Q: The target is an archaeal DUF1805 domain-containing protein: MPKIVTETVEVETGYATGLSVQWADGQFVVIVSDNGVLACGAIDVEVMEEFDNVIAVAEGTPEKPLVMPEDLLNAKISRTTGKAEAMGIKPGMSGKEALEKMLKND

The starting design is a 76-residue minibinder: SPRLIKINKNTWIIEFEDSDASFKLGNFLSMIEQIKELIKEAEKNGDKENAKMLKAALKVLIKVAKPYEIRWKRQQ

Co-folded model of the target and the binder:
């Protein structure tokens, strides 16, 4: 049975809402603020770029999949939309750093 | 039926009725509709905290699903 676990996420610059969408053989995790989204690799950056979204994508591994919002905070950003890069969010940055930059622009 | 379970003040679980789960637009739309039903029930019962949390989750799901829905419509 699919479920969503929601969590309040706190970082140094504010709060955001994390969702872990879970099903029998997979998951999708995201942290959403008013100014942007930090997501796992299931999100399609090209689709999000088309709509001028602020998106940063972090990648997990088969050994360490991204399941909960905390995993996103600890992972490294692999892809960004152009608007996310304009905020100073870059590949190689931690998810926590990326989210903190999004929240400074709230 | 779907259910909302409060774990603590920061953590909630939404359980969905449908077992057809994958990362597809249809599954996001099904979850969105089920959350809307939970909101109606919470408002009917005067459960304002439940309704507020469900609305927050709904906004996140819509934000994630909307670009995929628009792209899908263009391809029809």
């Amino acid at each position: 049975m699919p479920k969503i676990v929601t969590e309040t996420v706190e970082v140094e610059t504010g709060y955001a809402t994390g969702l872990s969408v879970q099903w029998a053989d997979g998951q999708f995790v995201v942290i959403v603020s008013d100014n942007g989204v930090l997501a796992c690799g299931a999100i399609d950056v090209e689709v999000m770029e088309e709509f001028d979204n602020v998106i940063a994508v972090a990648e997990g591994t088969p050994e360490k999949p991204l399941v909960m919002p905390e995993d996103l905070l600890n992972a490294k950003i692999s892809r960004t939309t152009g608007k996310a890069e304009a905020m100073g969010i870059k590949p190689g940055m931690s998810g926590k750093e990326a989210l903190e930059k999004m929240l400074k622009n709230d | 039926s779907p259910r909302l379970i409060k774990i603590n003040k920061n953590t909630w679980i939404i359980e969905f009725e449908d077992s057809d789960a994958s990362f597809k637009l249809g599954n996001f739309l099904s979850m969105i509709e089920q959350i809307k039903e939970l909101i109606k029930e919470a408002e009917k019962n005067g459960d304002k905290e439940n309704a507020k949390m469900l609305k927050a989750a709904l906004k996140v799901l819509i934000k994630v699903a909307k670009p995929y829905e628009i792209r899908w419509k263009r391809q029809q």

How does it sit on the target?

A: Its second strand pairs with the target's N-terminal stretch through backbone hydrogen bonds. Its helices cover a largely hydrophobic surface, the second running from target L19 and V32 to target D44, E50 and F51. All structures and binding effects described here are computed, not measured. Each mutant is made from, and compared with, the best design so far, called the template.

Q: What does I to L at binder position 70 do?

A: The predicted effect is positive, and this mutant becomes the template. Both side chains lie against target F51 from the second helix. Leucine may fit the ring better, but the contacts alone don't explain the gain.

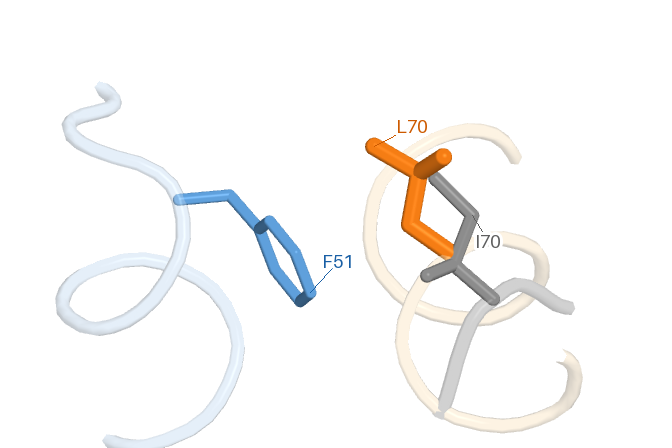
I to L at position 70, with the old side chain gray, the new one orange and target F51 blue. Here and below, any dashes link polar atoms that lie close in one sampled model; the text goes by what most predictions agree on, which may be fewer bonds.

Q: And D to I at position 18 with A to I at position 21?

A: Their predicted effect is negative. In this loop, binder position 18 remains at the interface's fringe, while I21 keeps target W23 and adds target P2. Binder F16 stops packing against that proline, which suggests crowding, though neither edit is tested alone.

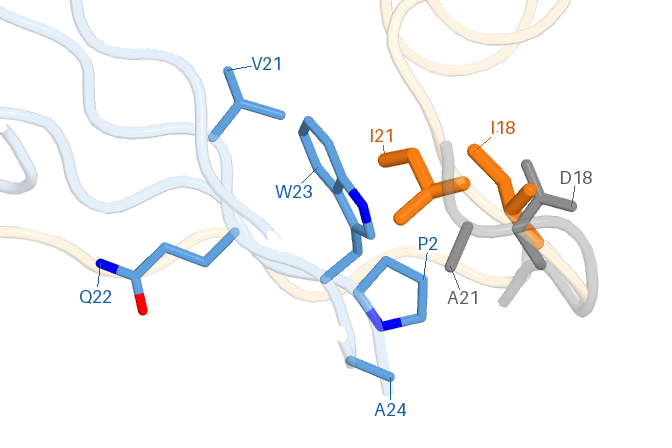
D to I at position 18 and A to I at position 21, near target P2 and W23.

Q: What about R to L at position 74?

A: The prediction is negative. Leucine preserves the second helix's contact with target F51 but cannot replace arginine's salt bridge to target E50, so the charge probably matters.

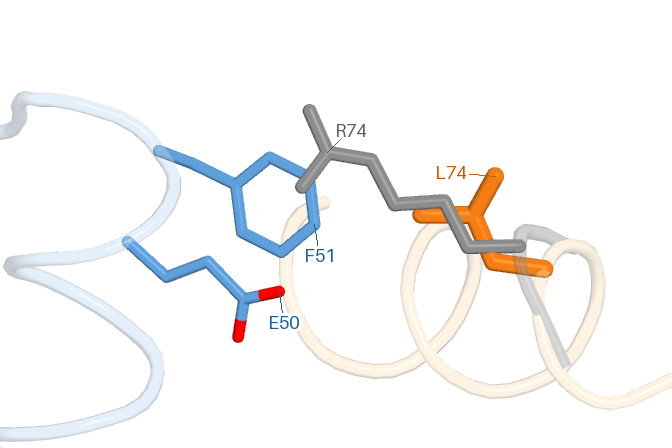
R to L at position 74, with target E50 and F51.

Q: How does K to L at position 63 fare?

A: It has a strongly negative predicted effect. On the second helix, lysine lies across target V32 and V37, whereas leucine holds only V37, and several contacts elsewhere disappear. A long, flexible side chain seems to suit this spot.

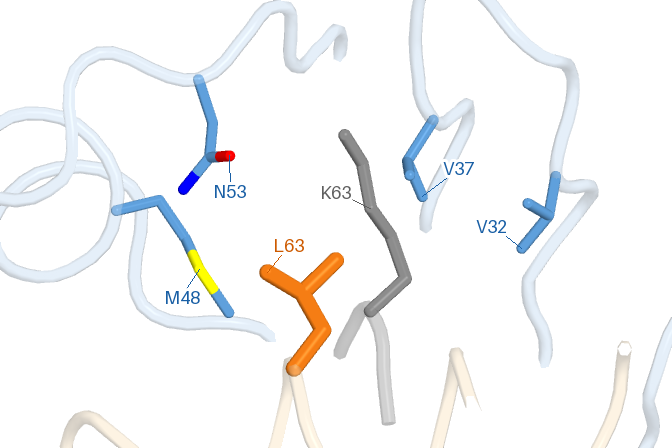
K to L at position 63, with target V32 and V37.

Q: What follows from F to R at position 28?

A: A negative effect is predicted. Binder F28, on the first helix, rests against the target's own F28. Arginine finds no lasting partner, plausibly because its charge is a poor match for that aromatic surface.

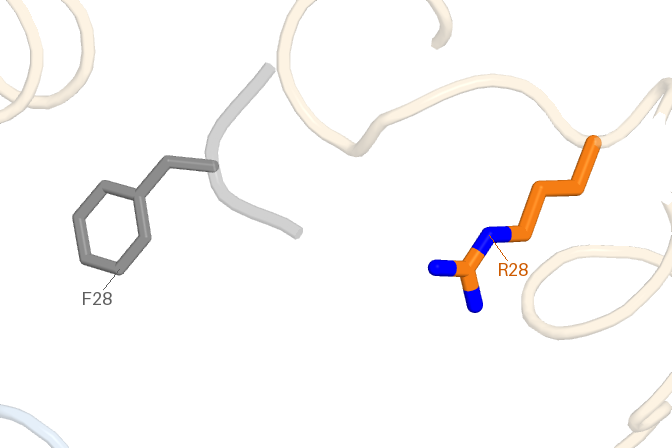
F to R at position 28, with the old binder overlaid on the new pose.

Q: And I to V at position 13?

A: The predicted effect is about neutral, so the template keeps isoleucine. On the pairing strand, valine retains target K3 and adds target V5. Both side chains are beta-branched and favor strands, which may make them interchangeable.

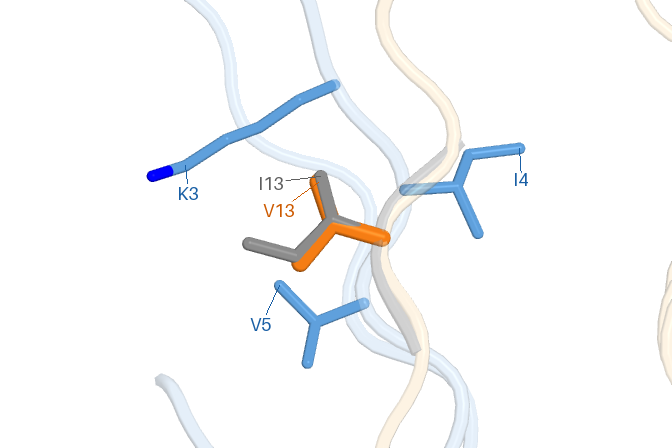
I to V at position 13, with target K3, I4 and V5.

Q: What about I to Y at position 13?

A: Here the prediction is strongly negative. Tyrosine loses target K3 and only grazes target I4 and V5, while binder N10 stops packing against target T8. The bulky ring may disturb a strand pairing that accommodates isoleucine or valine.

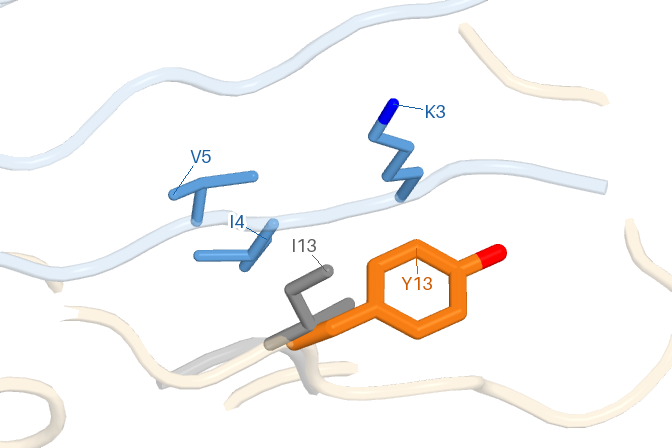
I to Y at position 13, with target K3, I4 and V5.

Q: What does F to I at position 23 do?

A: Its predicted effect is negative. From a binder loop, phenylalanine reaches target W23, F28 and A42. Isoleucine touches only target F28, apparently too short to span the patch.

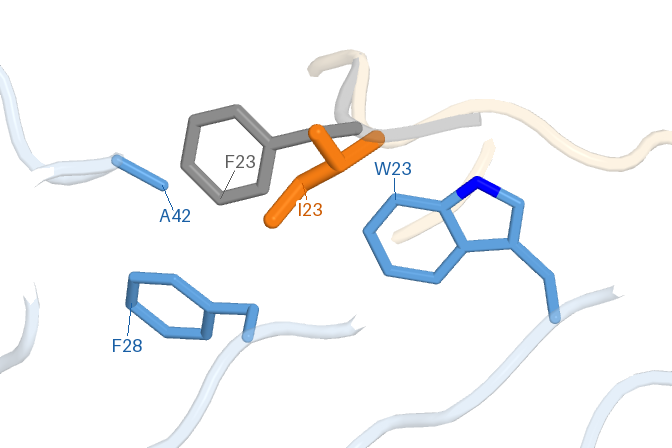
F to I at position 23, with target W23, F28 and A42.

Q: Suppose K to F at position 63 comes with R to W at position 71?

A: The pair is negative in the prediction. Binder F63 keeps target V37 and trades target V32 for N53 and I55. Further along the helix, binder R71 touches target V47 and F51 and forms a salt bridge with target E50, whereas tryptophan makes no stable contact. Either edit could be responsible.

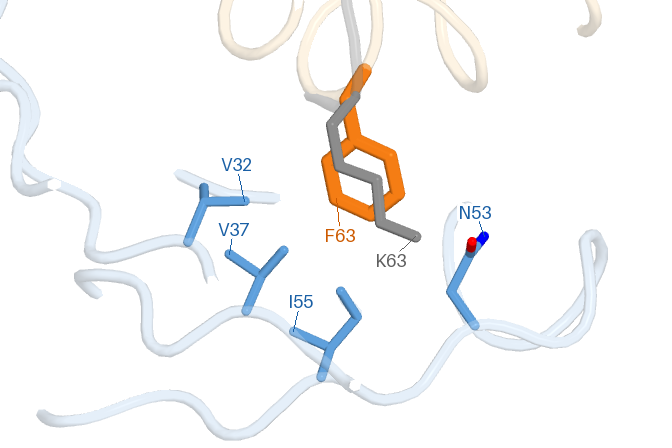
K to F at position 63, with target V32, V37, N53 and I55.

Q: And E to M at position 15 with R to W at position 71?

A: The predicted effect is large and negative. On the strand, binder E15 only brushes the target, while methionine settles against target M1 and K3. Binder W71 keeps target V47 and F51 this time, but the salt bridge to target E50 goes, as does one between binder K59 and target D34. Lost charge pairs may contribute, though the edits' shares can't be separated.

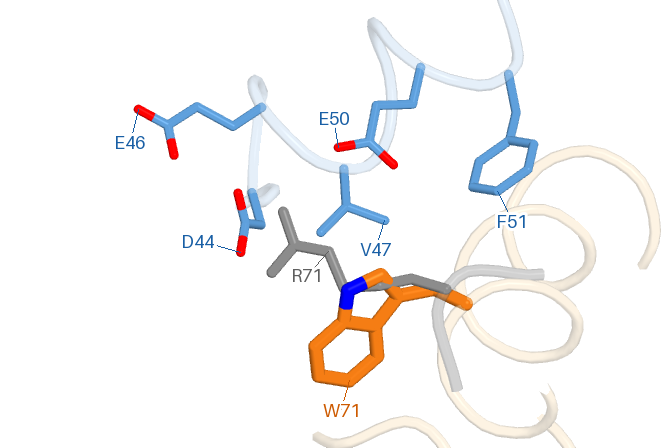
R to W at position 71, with target V47, E50 and F51.

Q: What happens with Y to D at position 68?

A: The predicted effect is negative. This second-helix tyrosine hydrogen bonds to the backbone of target D44 and lies against target D44, V47 and M48. Aspartate holds none of these, probably being too short and carrying the same charge as target D44.

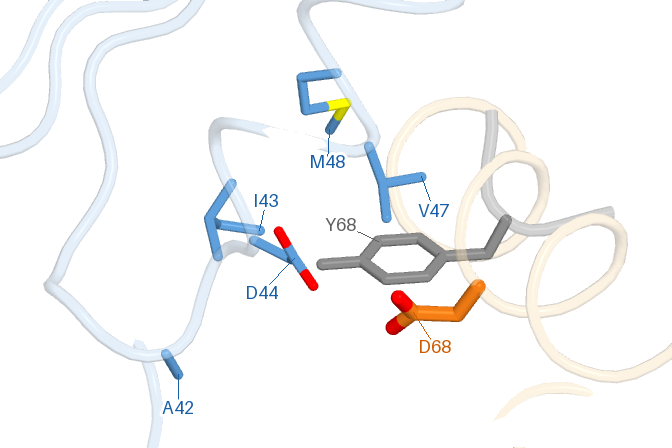
Y to D at position 68, with target D44, V47 and M48.

Q: And Y to N at position 68?

A: That is also negative in the prediction. Asparagine keeps the backbone hydrogen bond and touches target I43, but gives up the ring's packing. The hydrogen bond alone appears insufficient.

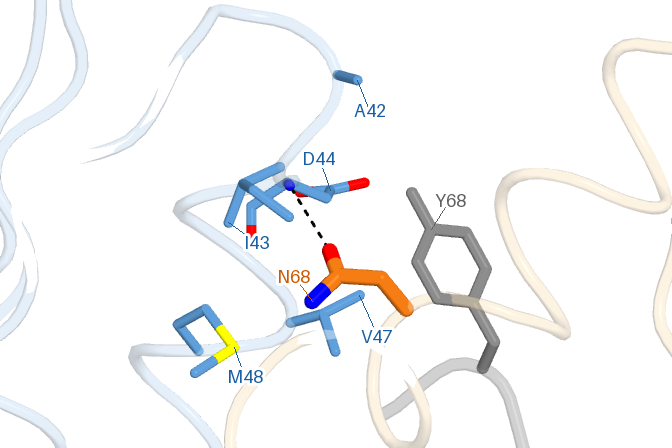
Y to N at position 68, near target I43 and D44, with the old binder overlaid on the new pose.

Q: How about R to Y at position 71?

A: This mutant has a negative predicted effect. Tyrosine retains target V47 but loses target F51 and the salt bridge to target E50. Arginine's combination of reach and charge seems more useful here than a ring.

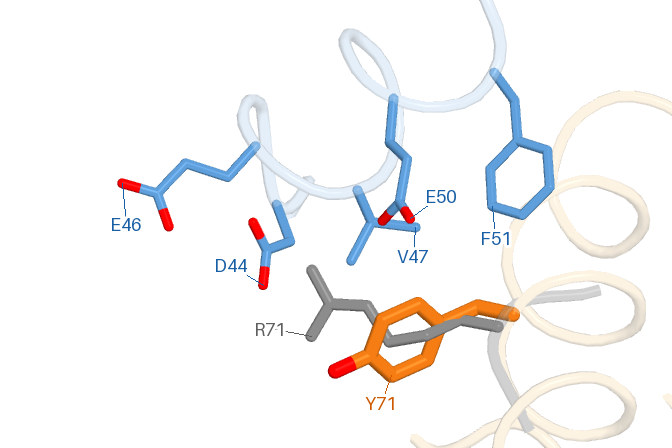
R to Y at position 71, with target V47, E50 and F51.

Q: What does W to K at position 12 do?

A: A strongly negative effect is predicted. Lysine keeps the strand's backbone hydrogen bond to target T6 and even adds packing there, so local contacts don't explain it. Losses elsewhere, including binder K59's salt bridge, hint that tryptophan supports the binder's shape.

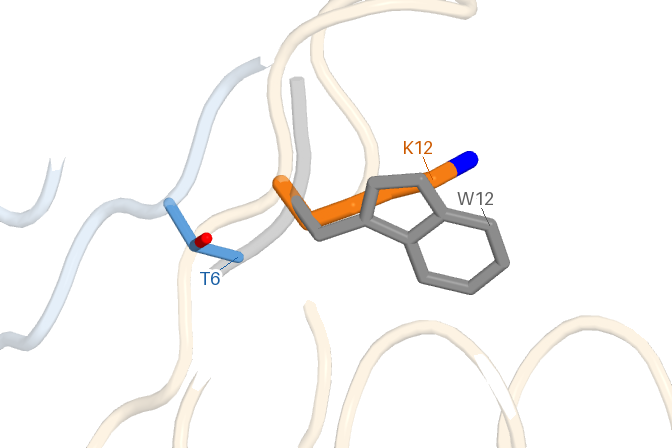
W to K at position 12, with target T6.

Q: What about K to M at position 24 with V to A at position 60?

A: The predicted effect is strongly positive, and both edits enter the template. On the first helix, lysine has no regular partner, while methionine reaches target F28. On the second, alanine touches target T17, L19 and V32, as valine does. Binder K63 gains a hydrogen bond to the target D34 backbone and binder Y68 another to target D44, although binder F23 loses its contacts. Added hydrophobic packing and a closer-seated helix could both help, but neither edit is isolated.

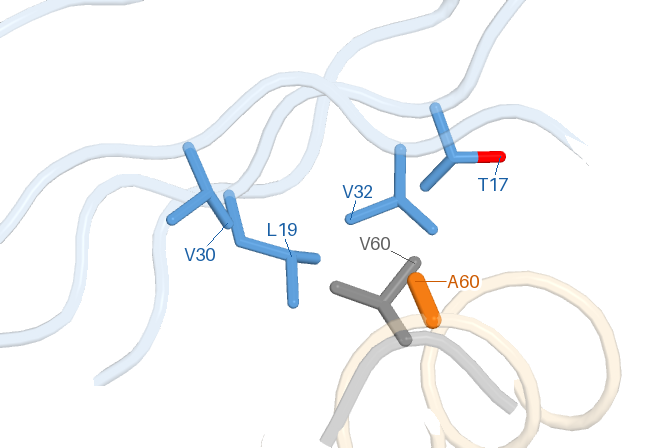
V to A at position 60, with target T17, L19 and V32.

Q: And L to W at position 61 with Y to L at position 68?

A: Together they have a strongly negative predicted effect. Binder position 61, on the second helix, exchanges target L19 for I4, V21 and F28. Binder L68 loses all of tyrosine's hydrogen bonds and packing. That fits the other replacements of Y68, but tryptophan's bulk may also hurt.

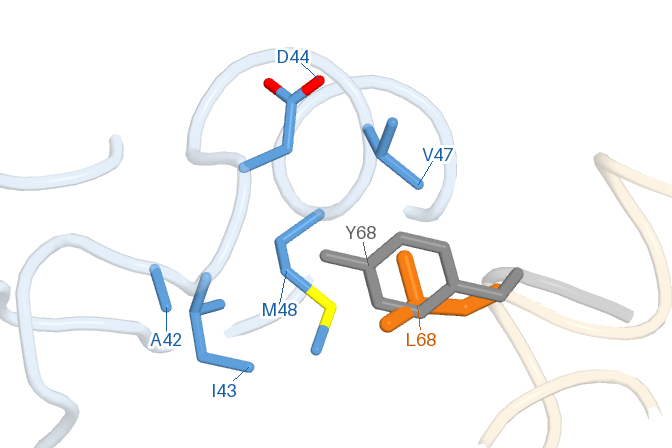
Y to L at position 68, with target D44, V47 and M48.

Q: How do P to M at position 67 and L to Y at position 70 fare?

A: The prediction is negative. Binder M67 extends beyond target M48 to V37, I43 and I55, and binder Y70 touches target M48 as well as F51. However, binder Y68 loses its hydrogen bonds to target D44. Extra bulk from either edit may displace the helix.

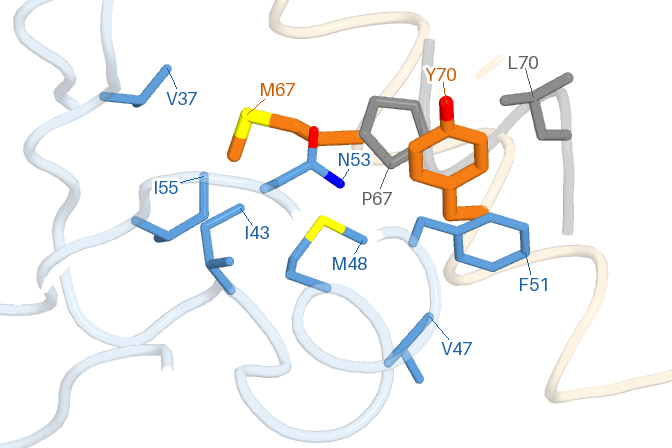
P to M at position 67 and L to Y at position 70, with target V37, M48 and F51.

Q: What does F to M at position 28 do?

A: Its predicted effect is positive, and the template takes the edit. Methionine still touches target F28, while binder M24 gains target I43 and binder V64 gains target F28. Being nonpolar, unlike arginine, and more flexible than phenylalanine, it may let nearby side chains settle.

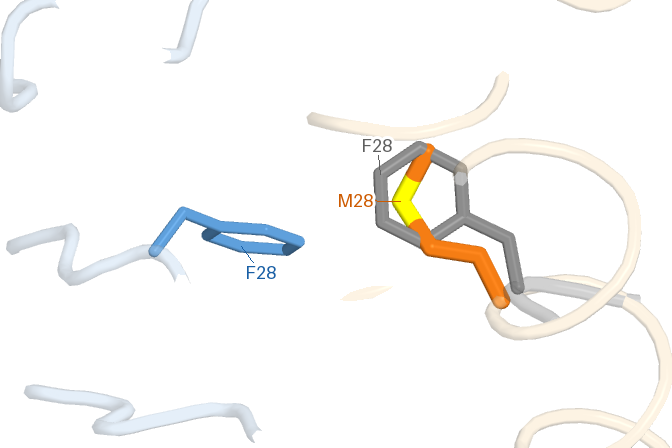
F to M at binder position 28, with target F28.

Q: Which design is best overall?

A: That last mutant, with a strongly positive predicted effect relative to the start: SPRLIKINKNTWIIEFEDSDASFMLGNMLSMIEQIKELIKEAEKNGDKENAKMLKAALKALIKVAKPYELRWKRQQ

It carries K to M at position 24, F to M at position 28, V to A at position 60 and I to L at position 70.

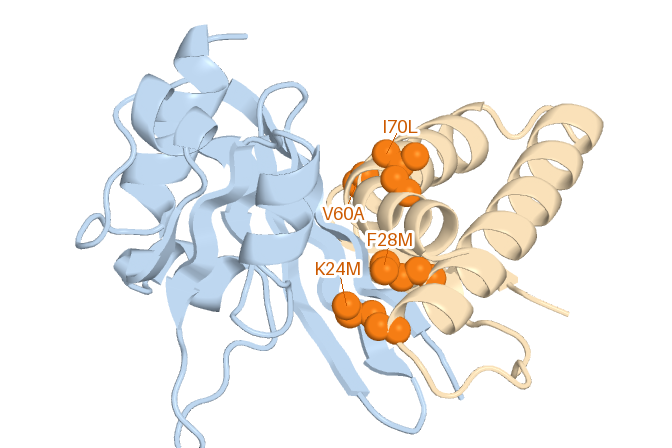
The final complex, with the target pale blue, the binder pale orange and side chains that differ from the start as orange spheres.

Q: So what does this target want from a binder?

A: The predictions favor a strand paired with the target's N-terminal stretch, with binder W12 and isoleucine or valine at position 13. Around target F28, they favor flexible hydrophobic side chains: binder M28 and M24, the latter introduced only alongside the small A60. On the binder's second helix, they favor the long K63 across target V32 and V37, Y68 for packing and hydrogen bonds at target D44, L70 against target F51, and arginines at 71 and 74 near target E50 and F51.

They disfavor tyrosine at binder position 13, arginine at 28, rings at 71 and the tested replacements of W12, F23, K63, Y68 and R74. They also tend to disfavor added bulk that gains packing at the expense of hydrogen bonds or salt bridges.